Biochemist: The surface this binder covers on Peptidase M23, from Bacteroidota, is a patch of strands, the loops around it and helical segments near the N-terminus. The binder is a 72-residue minibinder with three helices.

The target sequence is: MRSIPFLLIYLLFSCVNAQQEEKSAVKESPVITEDSTSVVPPEYLANHFDYPIGKPDGKGYFNAQKFGKNNHLGDDWNGLGGGDSDLGDPIYAIASGYVTFARDHNPSWGNIIRIVHFLPDSSQVESLYAHCNEILVSKNQWVSAGDKIGTIGNAHGNYKAHLHLELRDEIGLPVGKGYDSNTEGYIDPTAFIDSHRTTNYIEFE

The starting binder is: MSANGDLGGEQHQQVRRMILRQYLRRYLRQQRRANGDDSDSEESIAENERIIDRILEHPEDYDELDEFLDSQ

Here is the predicted structure of the unmutated complex.
């Protein structure tokens, strides 16, 4: 693995080459916004969002600590049975997307899954599913909305079983601490899901 | 086109490039701030984009780059 010199070397090298490139009479206007609809397979565009647990619509679960409550940066979904009754229950991808992280992070977070979702308007959001018992997907894998991606866990026994879900409109934010009064880059997951639901099955046939 | 189910295929590389671009934008902006440099002007953003373009022209480095950025 290269350290900080990698970036510094690129910076110096780019400066020299940029001067060379600018002489080429190219007054290039950069295309900053990339159209993900031309790159992402149509079947994996995130054109609707659903709850990560309890089909349909989170049935059998409640949000024990909502986004924003006590500076919480996500939702904590618990089964109505209480205790560890939901341990091993399915976790579903909230939308189609691309898995960018699928491994144990540390003792307090446990097993984490992270998925980048590409919306039809070329915007992106990232979902994070923490404290998983099992991980059923791998990094660099496509998933469809509603796919089972893991099971509810208890972070190696450190907590009562629950799902911690975060949603970020800035992809690649550090895992962090799950609590912060500064919510920049984070979205209320339930509010987002509820505003992005569709009845796409009615449109077929 | 690629029938490979692994990392392979042009489509996976293109998607990874889009994701890595966002990661690099964050990283380079943070490095400028840490150095006391201007991080938010149009010129600084455009310079970072040129650096990102050159980095991302090397798909053989994506695994190592991803691991590095994850450690930051």
């Amino acid at each position: 693995m290269r350290s900080i010199p990698f970036l510094l070397i690129y910076l110096l090298f780019s400066c020299v080459n940029a001067q060379q490139e600018e002489k080429s009479a190219v007054k290039e206007s950069p295309v900053i916004t990339e159209d993900s609809t031309s790159v992402v397979p149509p079947e994996y565009l995130a054109n609707h969002f659903d709850y990560p647990i309890g089909k349909p619509d989170g049935k059998g679960y409640f949000n024990a600590q909502k986004f924003g409550k006590n500076n919480h940066l996500g939702d904590d979904w618990n089964g109505l049975g209480g205790g560890d009754s939901d341990l091993g229950d399915p976790i579903y991808a909230i939308a189609s997307g691309y898995v960018t992280f699928a491994r144990d992070h540390n003792p307090s977070w446990g097993n984490i899954i992270r998925i980048v979702h590409f919306l039809p308007d070329s915007s992106q959001v990232e979902s994070l599913y923490a404290h998983c018992n099992e991980i059923l997907v791998s990094k660099n894998q496509w998933v469809s909305a509603g796919d089972k991606i893991g099971t509810i866990g208890n972070a190696h026994g450190n907590y009562k079983a629950h799902l911690h879900l975060e949603l970020r409109d800035e992809i690649g934010l550090p895992v962090g601490k799950g609590y912060d009064s500064n919510t920049e880059g984070y979205i209320d997951p339930t509010a987002f899901i509820d505003s992005h639901r569709t009845t796409n099955y009615i449109e077929f046939e | 086109m690629s029938a490979n189910g692994d990392l392979g295929g042009e489509q996976h590389q293109q998607v990874r490039r889009m994701i890595l671009r966002q990661y690099l934008r964050r990283y380079l902006r943070q490095q400028r701030r840490a150095n006391g440099d201007d991080s938010d002007s149009e010129e600084s953003i455009a310079e970072n984009e040129r650096i990102i373009d050159r980095i991302l022209e090397h798909p053989e480095d994506y695994d190592e780059l991803d691991e590095f950025l994850d450690s930051q």

How do they meet?

Structural biologist: Binder helix 1 lays V15 and I19 against target Y98 and F118, while its R26 and R29 form salt bridges with target E170. Helix 2 meets the target's N-terminal region, and D66 in helix 3 pairs with target K139. Nothing here is measured; structures and outcomes alike are computed predictions. Each variant is compared with the template, meaning the best design so far.

Biochemist: What does F68Q do in helix 3?

Structural biologist: Predicted binding is about the same. F68 only grazes target M1, and glutamine finds no lasting partner, so there seems to be little to lose.

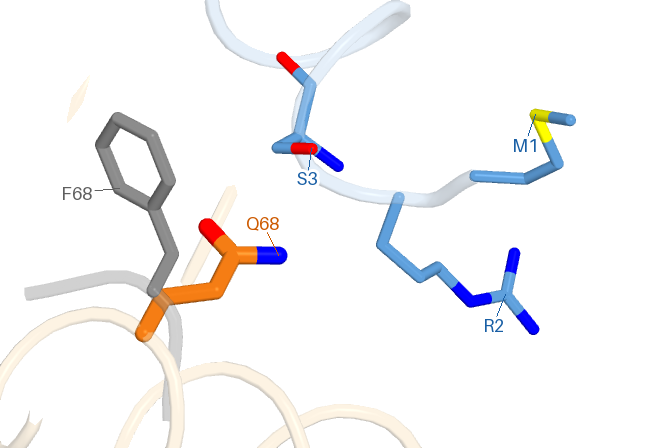
F68Q near target M1, R2 and S3, with the old side chain gray, the new one orange and target residues blue. These views use one predicted model apiece and draw its polar contacts as dashes; only those that persist from model to model count as bonds in the text.

Biochemist: And Q31S/E64G?

Structural biologist: The pair is predicted to impair binding severely. Q31 in helix 1 has no regular partner, and E64 in helix 3 just brushes target M1 and R2, yet the variant cannot be placed reliably. Those contacts don't explain it. Glycine may loosen helix 3, but neither swap is isolated.

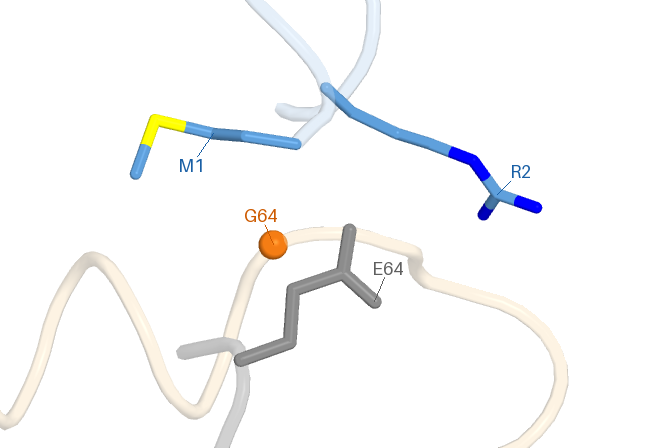
E64G near target M1 and R2, with the variant laid onto the template's pose.

Biochemist: What about Q31L/R54E?

Structural biologist: That is computed to be neutral. L31 reaches target L12, and position 54 in helix 2 trades target S14 for L11. The binder moves, bringing helix 2 against target L8 and C15, with no net benefit.

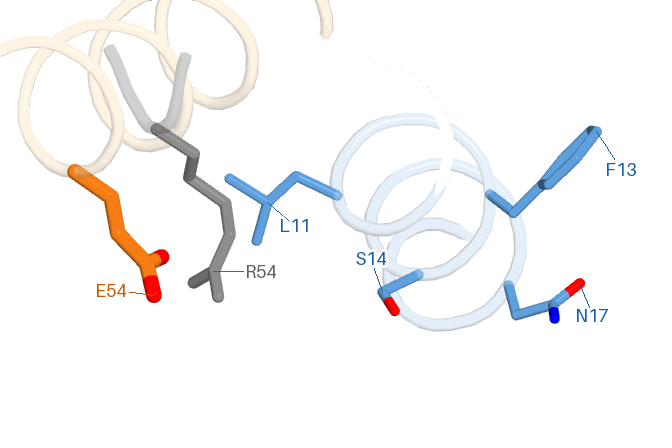
R54E with target L11, F13, S14 and N17.

Biochemist: How does D66L fare?

Structural biologist: Predicted binding hardly changes. Leucine gives up the salt bridge to target K139, while binder R26 and I51 gain contacts with target G172 and C15, respectively. These may compensate, or the bridge may be worth little, as is common where water competes for the charges.

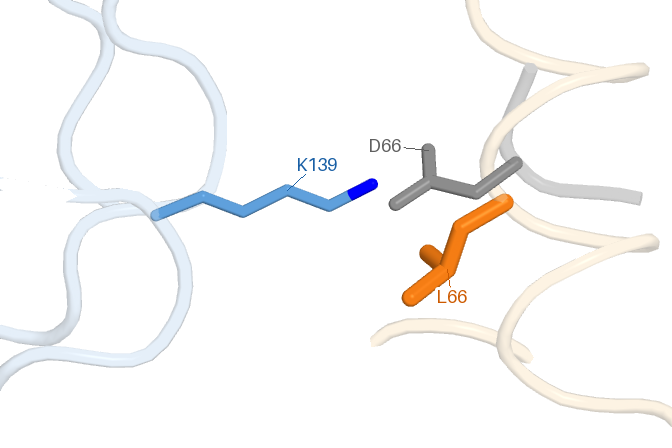
D66L beside target K139.

Biochemist: What happens with Q14V/E64Y?

Structural biologist: Predicted binding is weaker. Position 14 in helix 1 still touches target V39, Y64 moves onto target I4 and L8, and binder Y23 gains a hydrogen bond to target T100. Nothing there accounts for the loss. Valine's low helix propensity could contribute, though either swap may be responsible.

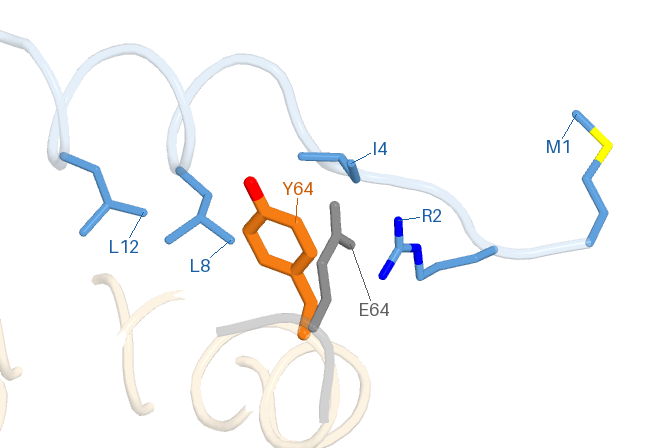
E64Y with target M1, R2, I4, L8 and L12.

Biochemist: And Q14M alone?

Structural biologist: It is predicted to leave the complex about as stable. Methionine rests against target V39 just as glutamine does, so this contact appears to accept a polar or a nonpolar chain.

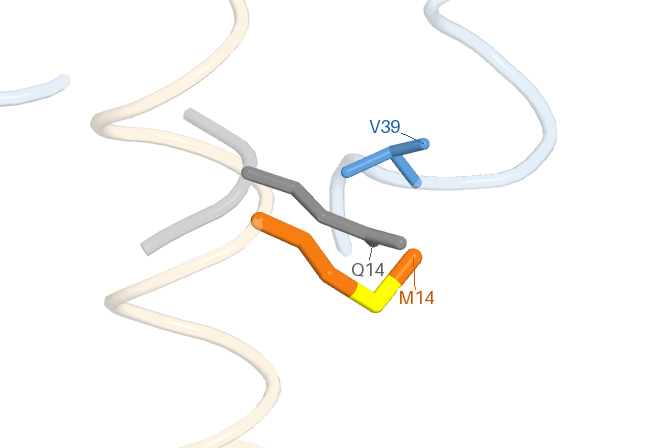
Q14M beside target V39.

Biochemist: What does R54L do?

Structural biologist: It makes no appreciable difference to predicted binding. Arginine's contact with target S14 disappears, and leucine makes no consistent replacement. Together with the variant carrying E54, this suggests that little depends on the charge here. The starting design remains the template.

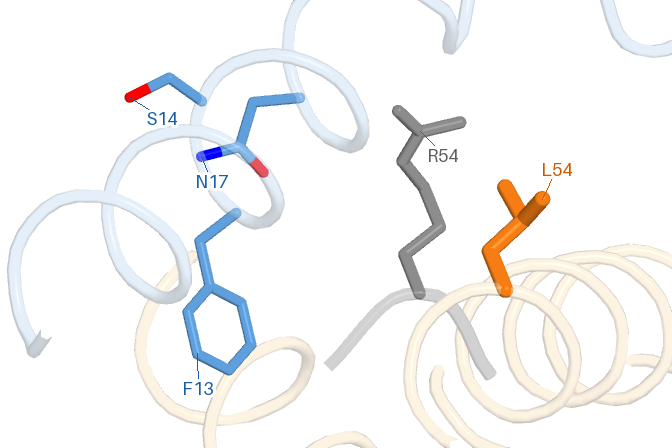
R54L with target F13, S14 and N17.

Biochemist: What about Y23R, in helix 1?

Structural biologist: This swap is predicted to improve binding, and the variant becomes the template. Tyrosine lies against target I171 and G172, whereas arginine, in an adjusted pose, keeps only G172. The contacts alone don't explain the gain. A positive charge may suit a loop that carries target E170, although no salt bridge from R23 appears.

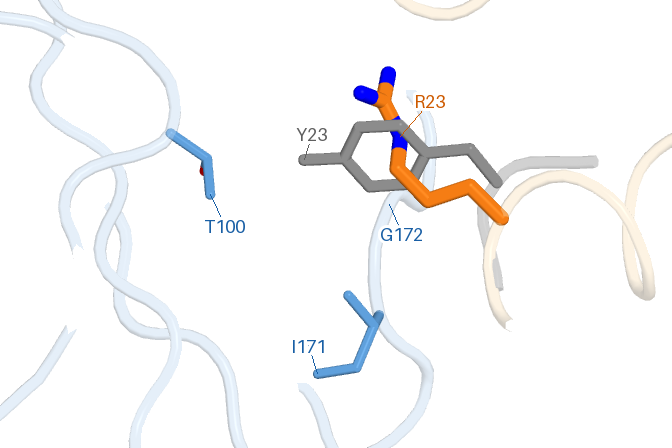
Y23R with target T100, I171 and G172.

Biochemist: How does I19F do on that template?

Structural biologist: It is computed to be strongly unfavorable. I19 nestles among target Y98, T100, V116 and F118 on the strands, and with phenylalanine no dependable arrangement emerges. The site is largely hydrophobic, but a rigid aromatic ring probably has an unsuitable shape for it.

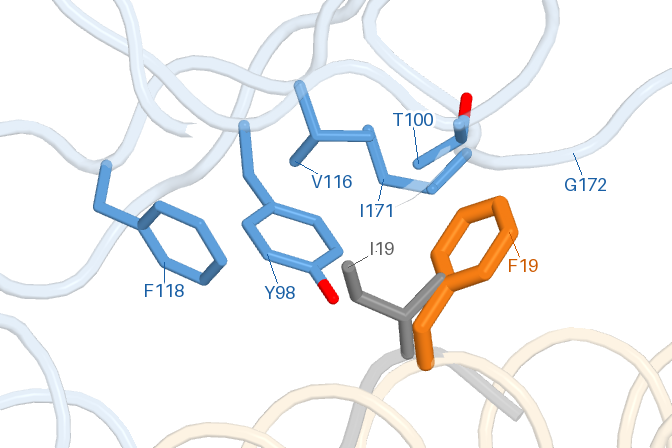
I19F with target Y98, T100, V116, F118, I171 and G172.

Biochemist: And R16P?

Structural biologist: Predicted binding is far weaker. R16 leans on target Y98 and hydrogen-bonds to target N140. Proline keeps only the Y98 contact, and binder H12 loses its own hold on that tyrosine. The displaced binder also brings its E43 near target E21, a like charge. Proline lacks the backbone NH that a helix needs, so distortion of helix 1 could explain why the damage spreads.

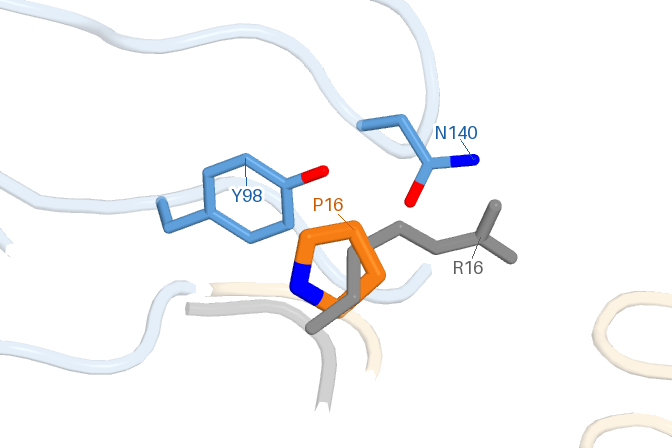
R16P with target Y98 and N140.

Biochemist: What about H12N, one helical turn earlier?

Structural biologist: The computed effect is negligible. Histidine's packing and hydrogen bond with target Y98 give way to a hydrogen bond from asparagine to target W142. One polar contact seems to stand in for another, and the template keeps H12.

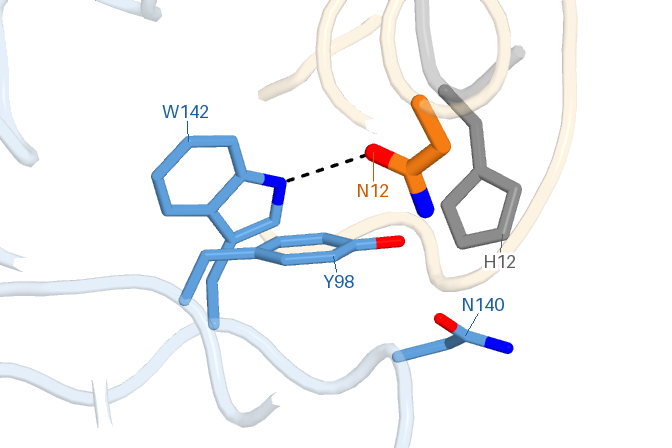
H12N with target Y98, N140 and W142.

Biochemist: What comes of N4S/M18A?

Structural biologist: Predicted binding stays level, so neither swap is kept. Position 4, in a binder loop, has no persistent partner either way. In helix 1, M18 touches target S36, V39 and F118, while alanine reaches only S36. Methionine's bulk may be dispensable, or offset as binder Q14 meets target V39 and binder R29 pairs with target E170.

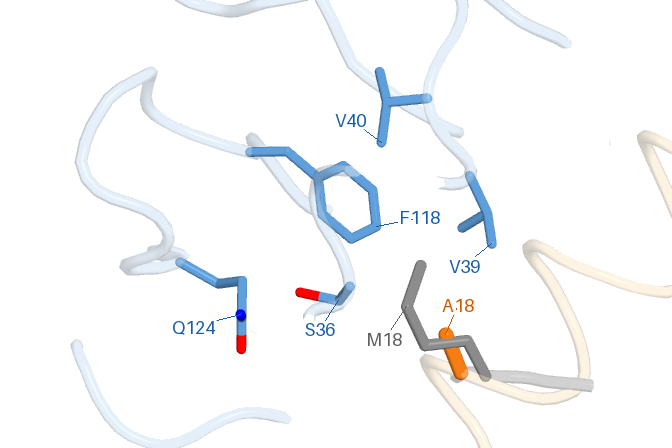
M18A with target S36, V39, V40, F118 and Q124.

Biochemist: And Q22L?

Structural biologist: It is predicted to stabilize the complex and joins Y23R in the template. Q22, in helix 1, hydrogen-bonds to target Q124; leucine instead fits against both Q124 and I171. Covering that nonpolar surface plausibly outweighs the hydrogen bond. The binder also resettles, gaining salt bridges from its R33 to target E184 and its D70 to target K139, while its R16 and R23 let go of target N140 and G172. The benefit may therefore extend beyond the leucine itself.

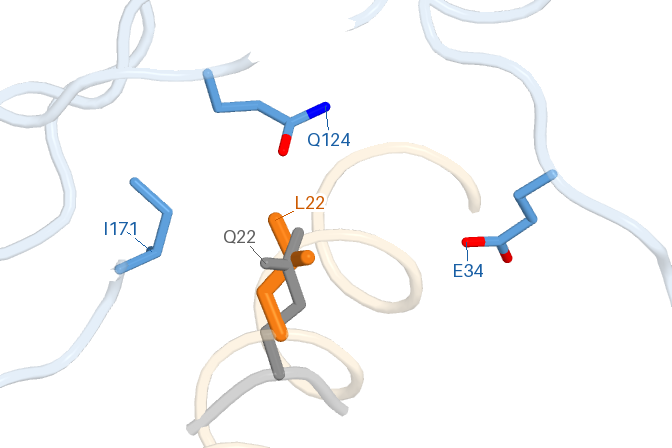
Q22L with target E34, Q124 and I171.

Biochemist: What does M18R/D61Q do?

Structural biologist: Together they are computed to be favorable, and both enter the template. R18 keeps target S36 and V39 but loses F118. In helix 3, D61 only skims target R2, whereas Q61 hydrogen-bonds to the backbone of target I4 and sits against I4, P5 and L8. Binder R16 also regains target N140. A longer, neutral chain may suit that hydrophobic helix, and arginine may complement the nearby target E34 and D35, but the credit cannot be divided.

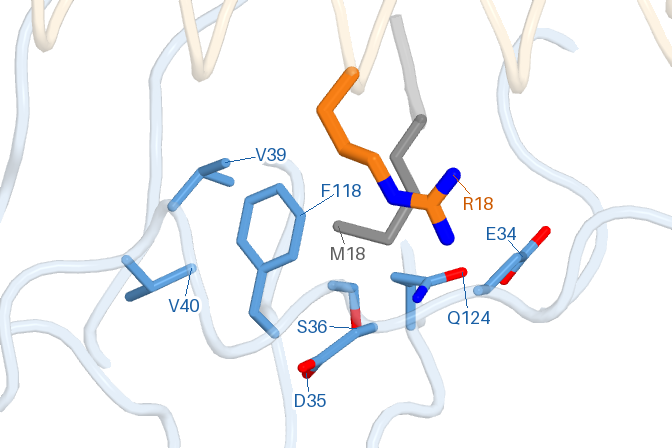
M18R with target E34, D35, S36, V39, V40, F118 and Q124.

Biochemist: How about I19M?

Structural biologist: The swap is predicted to destabilize the complex greatly, so I19 stays. Isoleucine contacts target Y98, T100, V116 and F118, while the methionine variant has no well-defined placement. Since phenylalanine fares similarly, hydrophobicity alone seems insufficient, and the compact, branched shape probably matters.

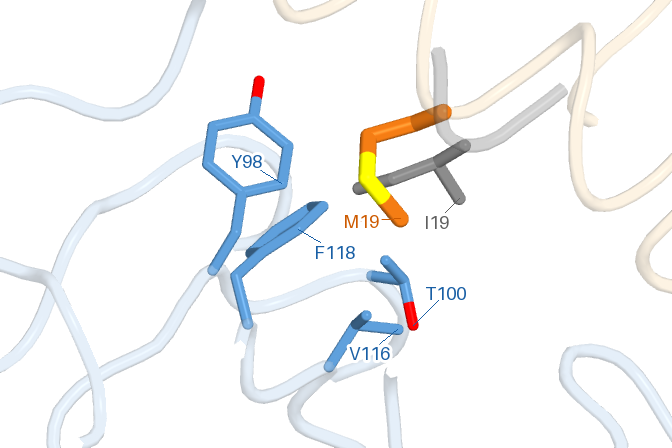
I19M with target Y98, T100, V116 and F118.

Biochemist: Which design is best overall?

Structural biologist: The one carrying M18R/Q22L/Y23R/D61Q. Its predicted binding is far stronger than the starting design's, and its interface is modelled with confidence.

Its sequence is: MSANGDLGGEQHQQVRRRILRLRLRRYLRQQRRANGDDSDSEESIAENERIIDRILEHPEQYDELDEFLDSQ

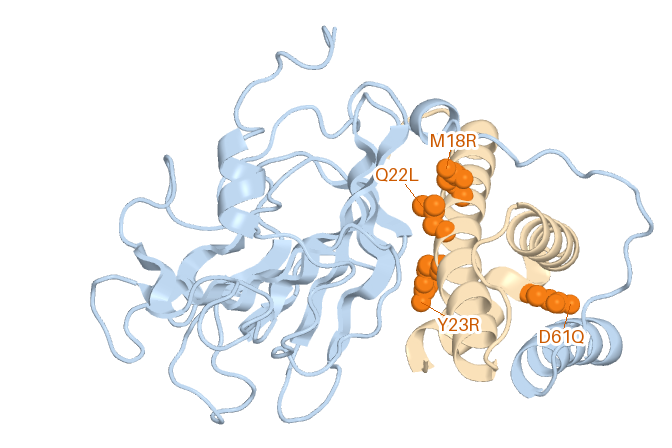
The whole final complex, with the target pale blue, the binder pale orange and side chains that differ from the start as orange spheres.

Biochemist: So what does this target want from a binder?

Structural biologist: The predictions favor an unbroken helix 1 with a hydrophobic center: isoleucine at 19 on the target's strands, V15 beside it, and leucine at 22 against target Q124 and I171. At the edge, binder H12 and R16 hydrogen-bond to target Y98 and N140, with asparagine tolerated at 12. Arginine is preferred to tyrosine at 23, and arginine at 18 is favored together with glutamine at 61, which meets the target's N-terminal helix.

Around this center, binder I51, I55, L65 and F68 cover nonpolar residues of that target helix. Binder R26 and R33 face target E170 and E184, and binder D66 and D70 pair with target K139. These roles, like that of V15, rest on modelled contacts alone, and swaps at 66 and 68 are neutral in the starting design.

The predictions argue against phenylalanine or methionine at 19, proline at 16, and the combinations Q31S/E64G and Q14V/E64Y. They give no reward for simply adding a hydrophobic side chain at 14, 54 or 66, which suggests that nonpolar groups help only where their shape fits the target surface.